User: The target is a DUF6879 domain-containing protein from Actinomycetes.

Target sequence: MGTPLTNEKFEDLLAAATSSAVHLELRDAYMADASFVAWLETGDVSTDANDEWWISTVGKAVSRGVDVRRARIVSEPLSDYTRWLWECTDSVNLTAGEQVRWLPRHRSAGLLTPPSDFWVFDSAVLVWNHFAGDGEWAGNEVTRDKSLVAQCSTAFAAVWQRAIDHGEYRPS

Starting nanobody, numbered sequentially along the chain: QLQLVESGGGLVQAGGSMRLSCAASGTISSYQVGWHRQAPGKQRELVAKIIATITDYDDSVKGRFTISRDNTKNTVYLQMNSLKVEDTAVYYCAAFIGKYVPSEYWGQGTQVTVSS

Predicted complex (target, then binder):
Amino acid sequence: MGTPLTNEKFEDLLAAATSSAVHLELRDAYMADASFVAWLETGDVSTDANDEWWISTVGKAVSRGVDVRRARIVSEPLSDYTRWLWECTDSVNLTAGEQVRWLPRHRSAGLLTPPSDFWVFDSAVLVWNHFAGDGEWAGNEVTRDKSLVAQCSTAFAAVWQRAIDHGEYRPS
Amino acid sequence: QLQLVESGGGLVQAGGSMRLSCAASGTISSYQVGWHRQAPGKQRELVAKIIATITDYDDSVKGRFTISRDNTKNTVYLQMNSLKVEDTAVYYCAAFIGKYVPSEYWGQGTQVTVSS
């Protein structure tokens, strides 16, 4: 079982970043949590303490001038999980200062992406996020390998260029 | 950072009961929380988990163990009844959240020893 990236380590990487933090998400579902369960039951999208933590953490980086971007490749029609994320994006991710774009998977033909979700900080530090087939967390890896960082940065940029800005994205 | 502290372990005779507590340093209502155990020479395994009000158990403990949470105390419990020698292990509390960055917090563990 891999050792997951803790919030401390993520916060340290983001705190050290000076120019950019980019994140590519490839799955239609991740680990369920109580907020997702509440949304399934009632449609509740009110912010909670974890949302506030994210807004504060990312907001600090953005206020220092760090360019924080998130690209989500999703299958349409959206899964319940990605619809929940889409509904939360204005109040949390955009409020934090992230730029968020969406790419329907059927529009991704010809793009080459790595098989796992990742973050790249300052075009220098690559963090792989691994998930089991059922969406359960399966660990992470941190590397500064220049070739892998460059490949993932290129993959992110290609997805980003084709992806739809959150404000313009109307999921089916 | 979320910190988790387990308590309630110790020595108990087979057939007995024990209640473990996992106290969190902050709000855990949004997290998936679970109890894991690791017996000597074995890999760590999930015993029980709770997401909001939804619970799930390993087959080996169904009907004997109950996971519950008290969000006002930021505490998750594992009630263990009809204990068997095979339940002997270090029990760990873990809290998961993955909405933004997959994050997992672990306690340091509490020993449960079931004597025959």

Model: All structures and outcomes here are computed predictions of the binding interface, not measurements.

User: What happens with methionine in place of the binder's Ser29 and lysine in place of its Tyr100?

Model: This variant comes out behind the starting design, which remains the reference. Ser29 in CDR1 only grazes target Ala34, whereas Tyr100 in CDR3 lies against target Asn50, Asp51, Trp54 and Val92 and hydrogen-bonds to Asp51. The variant cannot be placed reliably on the target. Losing the tyrosine is the likelier cause, though the two substitutions are not separated.

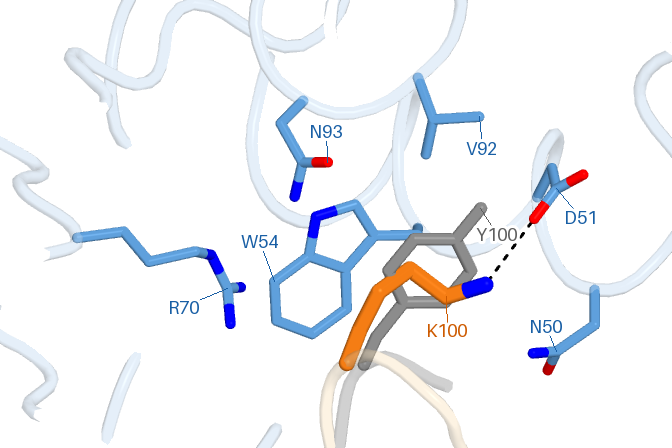
Lysine (new, orange) in place of binder Tyr100 (old, gray), with target residues in blue, including Asp51, Trp54 and Val92. Dashes in these pictures mark polar contacts in a single prediction; the text counts only contacts that most of the models share.

User: And tyrosine in place of Phe96?

Model: Predicted binding is essentially unchanged, so the reference keeps phenylalanine. Either ring at this CDR3 position rests on target Met31 and Trp137, and the added hydroxyl finds no evident partner. Binder Gln1 loses its contact with target Glu8, at no apparent cost.

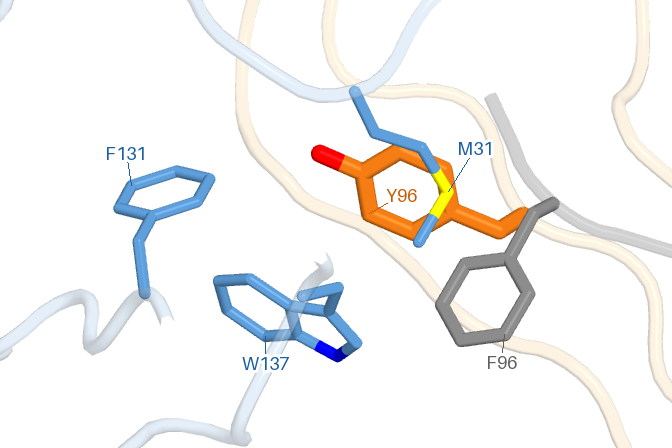
Tyrosine in place of binder Phe96, with target Met31, Phe131 and Trp137.

User: What about leucine in place of Gln32, with threonine in place of Ser103?

Model: The pair outperforms in silico and becomes the reference. In CDR1, Gln32 only brushes target Met31, Ala32 and Glu136, while leucine settles against Met31, a plausible hydrophobic match. In CDR3, Thr103 gives up serine's hydrogen bond to target Asn7 and just reaches Trp53. Nearby, binder Tyr100 gains a backbone hydrogen bond with target Arg70 and contact with Asn93, and binder Val101 now meets target Trp53. Neither substitution can be credited alone.

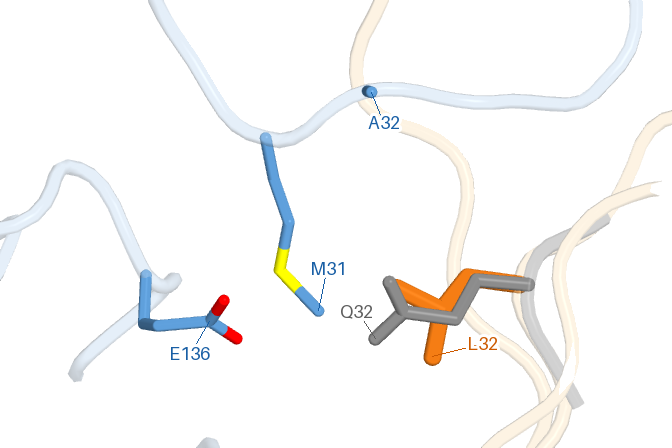
Leucine in place of binder Gln32, with target Met31, Ala32 and Glu136.

User: How does asparagine in place of Ser30 fare?

Model: Predicted binding is weaker. Ser30 in CDR1 makes a backbone-to-backbone hydrogen bond with target Ala34 and also hydrogen-bonds to Asp48. Asparagine keeps neither and only skims that surface, suggesting that the larger amide fits poorly despite being polar. In CDR3, Lys99 loses target Cys88, and binder Tyr100 loses target Arg70 and Asn93.

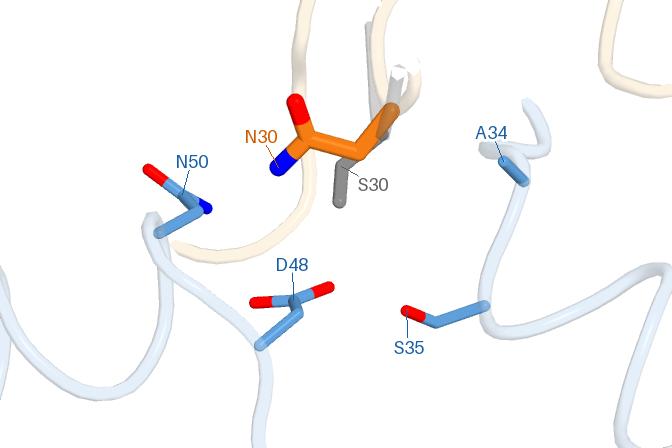
Asparagine in place of binder Ser30, with target Ala34, Ser35, Asp48 and Asn50.

User: What does leucine in place of Ala52 do?

Model: It comes out far behind in the prediction. Ala52 in CDR2 sits against target Ala34, and with leucine no dependable binding arrangement emerges. A spot that suits a methyl group may have no room for a branched side chain.

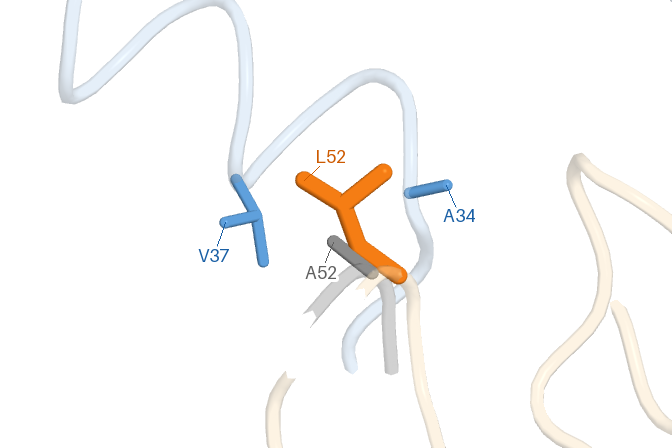
Leucine in place of binder Ala52, with target Ala34 and Val37.

User: And glycine in place of Ala52?

Model: This also underperforms badly in silico, and its placement is uncertain. Glycine removes the methyl group beside target Ala34 and makes the backbone more flexible. Together with the leucine result, this suggests that the position needs a side chain, but a small one.

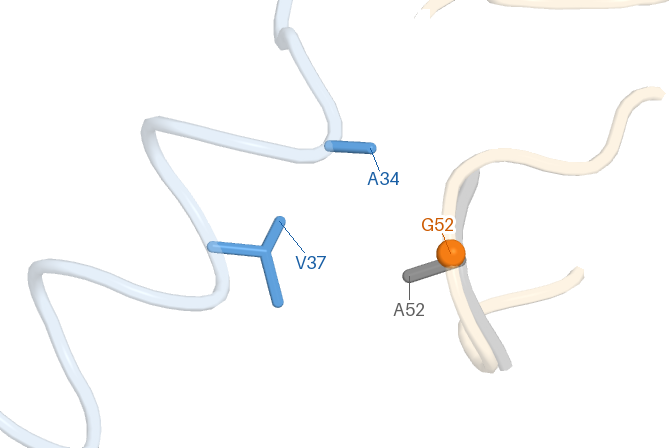
Glycine in place of binder Ala52, with target Ala34 and Val37.

User: What about histidine in place of Ile51?

Model: Predicted binding is much weaker. Ile51 in CDR2 leans on target Ala32 and Asp33, and the variant has no trustworthy pose to compare with it. A flat, polar imidazole may be a poor substitute for branched aliphatic packing along this target loop.

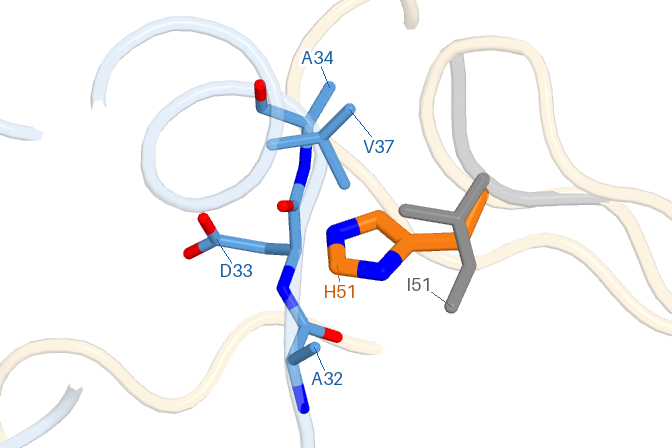
Histidine in place of binder Ile51, laid onto the reference's pose, with target Ala32, Asp33, Ala34 and Val37.

User: What happens with phenylalanine in place of Ser30 and arginine in place of Lys99?

Model: The variant falls behind the reference in the prediction. Phe30 trades serine's hydrogen bonds for packing against target Ala49 and Asn50. Lys99 in CDR3 forms a salt bridge with target Asp51 and lies along Trp84, Leu85 and Cys88. Arginine loses that packing but keeps the bridge, adding others to target Asp33 and Asp48 and a hydrogen bond to Ser35.

The whole pose shifts: binder Ile51 reaches target Ala34, while binder Tyr100 loses target Arg70 and Asn93, and binder Pro102 loses target Asn129. The new charge pairs apparently do not repay the losses, though either substitution could be responsible.

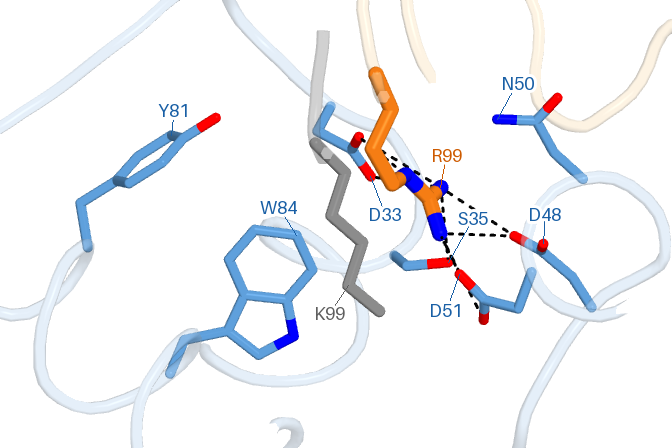
Arginine in place of binder Lys99, with target residues including Asp33, Ser35, Asp48, Asp51 and Trp84.

User: How does methionine in place of Leu32 compare?

Model: It underperforms in silico. Both side chains rest against target Met31, and the only contact lost is a distant one, between binder Tyr100 and target Asn93. Methionine's flexibility may make it costlier to hold in place, but the contacts do not clearly explain the result.

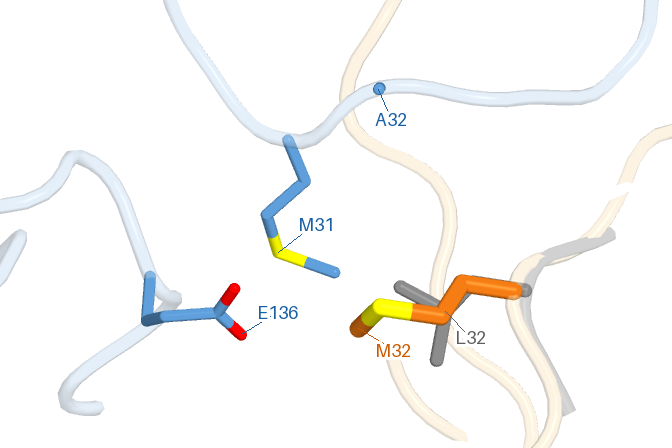
Methionine in place of binder Leu32, with target Met31, Ala32 and Glu136.

User: What about tyrosine in place of Lys99, with asparagine in place of Tyr100?

Model: The prediction puts this variant far behind, with no reliable pose. Tyrosine lacks the charge for lysine's salt bridge to target Asp51, and asparagine lacks the broad ring that lies by target Trp54 and Val92. Either loss, or both, could account for the drop.

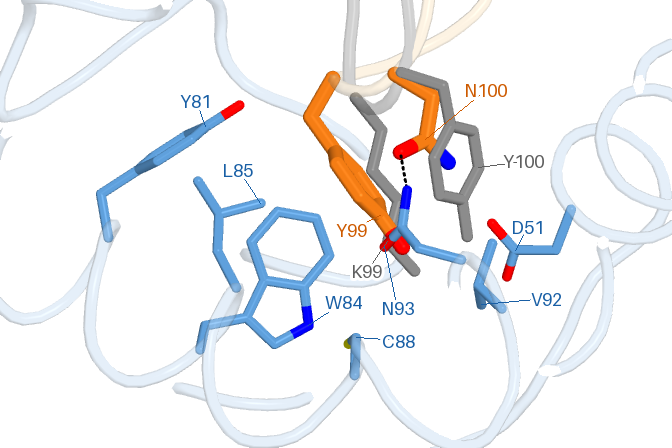
Tyrosine and asparagine in place of binder Lys99 and Tyr100, with target residues including Asp51, Trp84, Cys88 and Val92.

User: And tyrosine in place of Leu32, with serine in place of Thr103?

Model: Predicted binding is far weaker, and the binder's position is unresolved. In the reference, Leu32 contacts target Met31, while binder Thr103 hardly reaches target Trp53. Since the starting design accommodates Ser103, crowding by the tyrosine ring seems the likelier cause, although this variant does not isolate it.

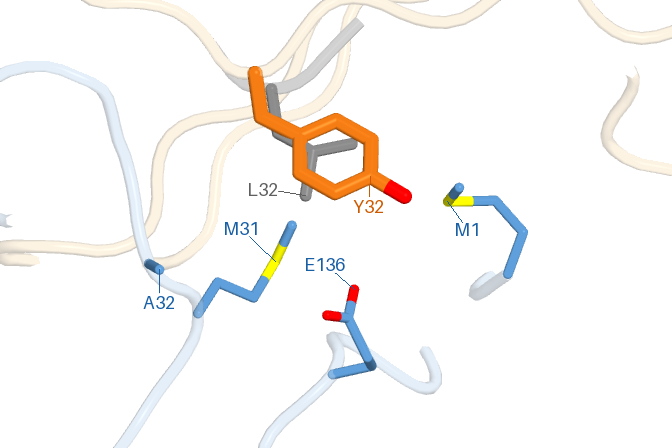
Tyrosine in place of binder Leu32, with target Met1, Met31, Ala32 and Glu136.

User: What comes of methionine in place of Ser30 and lysine in place of Tyr100?

Model: This pair underperforms by a wide margin in silico and yields no convincing complex. Methionine has no hydroxyl to offer target Asp48. Lysine could in principle pair with target Asp51, but is unlikely to reproduce tyrosine's fit against Trp54, Val92 and Asn93. Both variants carrying Lys100 fall behind, though each includes another substitution.

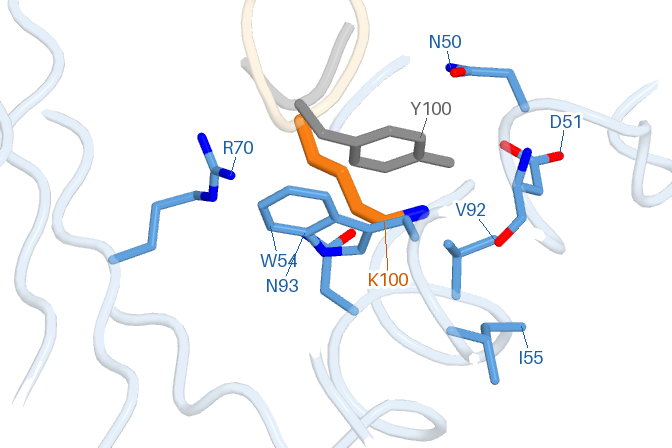
Lysine in place of binder Tyr100, laid onto the reference's pose, with target residues including Asp51, Trp54, Arg70 and Val92.

User: How about asparagine in place of Lys49 and tyrosine in place of Val101?

Model: Together they weaken predicted binding. Lys49 in CDR2 forms a salt bridge with target Glu136, whereas the shorter, neutral asparagine holds no consistent contact. In CDR3, Tyr101 keeps valine's contacts with target Phe10 and Trp54, swaps Trp53 for Trp119, and hydrogen-bonds to Asn140. Binder Ile51 gains target Ala34, but binder Leu32 loses target Met31. The missing bridge may outweigh the gains, or the ring may itself fit poorly.

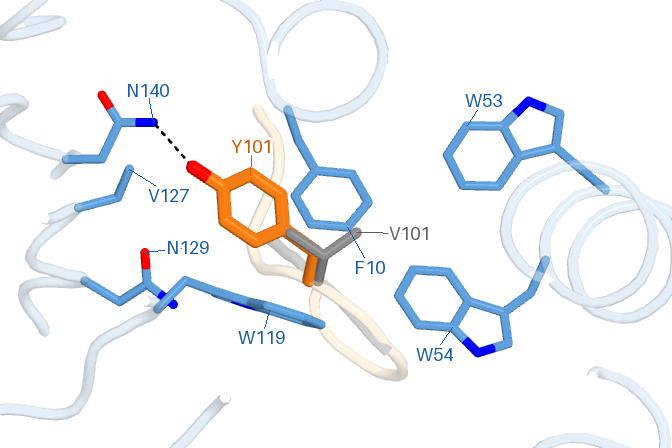
Tyrosine in place of binder Val101, with target residues including Phe10, Trp53, Trp54, Trp119 and Asn140.

User: What does tryptophan in place of Pro102 do?

Model: It comes out behind in the prediction. Pro102 in CDR3 nestles against target Asn129, Phe131 and Trp137, and tryptophan keeps these while adding Tyr30 and Met31. However, binder Ser30 loses its backbone hydrogen bond with target Ala34, and binder Tyr100 loses target Asn50. The bulky indole, or the loss of proline's rigidity, may unsettle the wider interface.

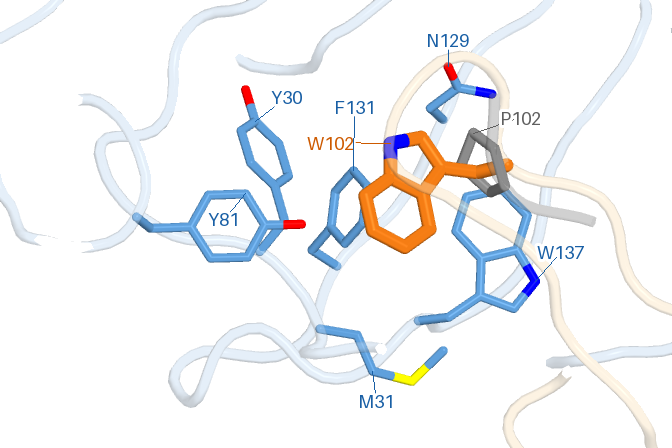
Tryptophan in place of binder Pro102, with target residues including Tyr30, Met31, Asn129, Phe131 and Trp137.

User: And leucine in place of Glu104?

Model: Predicted binding is stronger, making this the new reference. Glu104 in CDR3 hydrogen-bonds to target Trp137, and leucine lies against that residue instead. Covering the indole with a nonpolar side chain may be worth more than a hydrogen bond that competes with water. The gain comes even though binder Leu32 loosens from target Met31.

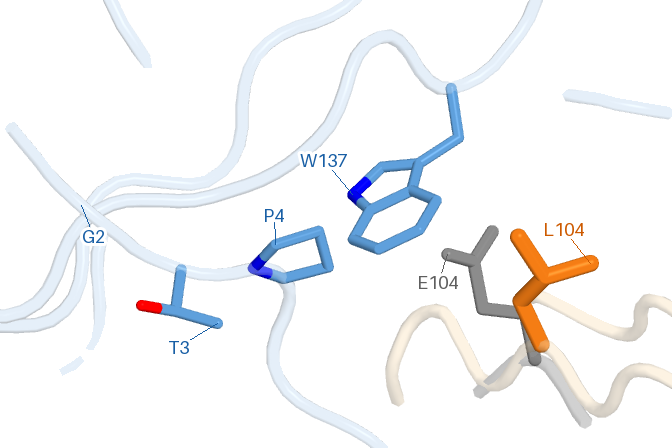
Leucine in place of binder Glu104, with target Gly2, Thr3, Pro4 and Trp137.

User: What about isoleucine in place of Leu32, with valine in place of Ile51?

Model: This variant comes out ahead in the prediction and takes over as the reference. Where Leu32 only grazes target Met31, isoleucine fits against Met31, Ala32 and Asp33. Binder position 51 moves its contacts from target Ala32 and Asp33 to Asp33 and Ala34, and binder Ser30 gains a hydrogen bond to target Ser35. The two beta-branched side chains may share this loop more snugly, but their separate contributions are unknown.

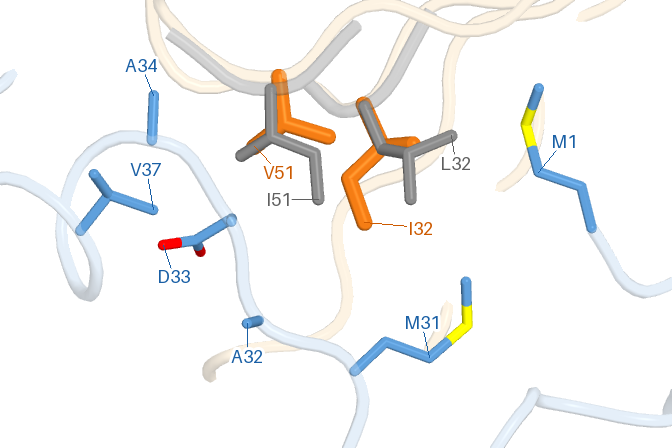
Isoleucine and valine in place of binder Leu32 and Ile51, with target residues including Met31, Ala32, Asp33 and Ala34.

User: Which design is best overall?

Model: The latest reference, whose interface is confidently modelled and whose predicted binding is far stronger than the starting design's. It carries isoleucine in place of Gln32, valine in place of Ile51, threonine in place of Ser103 and leucine in place of Glu104.

Final sequence: QLQLVESGGGLVQAGGSMRLSCAASGTISSYIVGWHRQAPGKQRELVAKIVATITDYDDSVKGRFTISRDNTKNTVYLQMNSLKVEDTAVYYCAAFIGKYVPTLYWGQGTQVTVSS

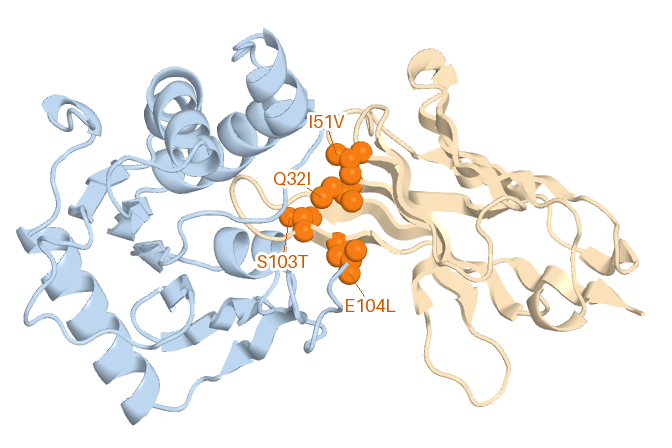
The final complex, with the target pale blue, the binder pale orange and side chains that differ from the start as orange spheres.

User: What does this target want from a binder?

Model: In CDR3, the predictions favor lysine at 99 and tyrosine at 100, which both engage target Asp51 while packing against the target's helices. They favor nonpolar residues around these: Val101 against target Phe10, Trp53 and Trp54, and binder Pro102, Leu104 and an aromatic ring at 96 around target Trp137.

Along target Met31 to Ser35, they favor compact binder side chains: a hydrogen-bonding serine at 30, branched aliphatic residues at 32 and 51, and alanine at 52. Binder Lys49 appears worth keeping for its salt bridge to target Glu136.

They disfavor enlarging Ser30, moving Ala52 up or down in size, placing histidine at 51 or tryptophan at 102, and using methionine at 32. Tyrosine at 32 and replacements for Lys99 or Tyr100 also look unfavorable, though that evidence comes from paired substitutions. A larger side chain can gain local contacts and still weaken predicted binding, so its effect on the rest of the interface needs checking too.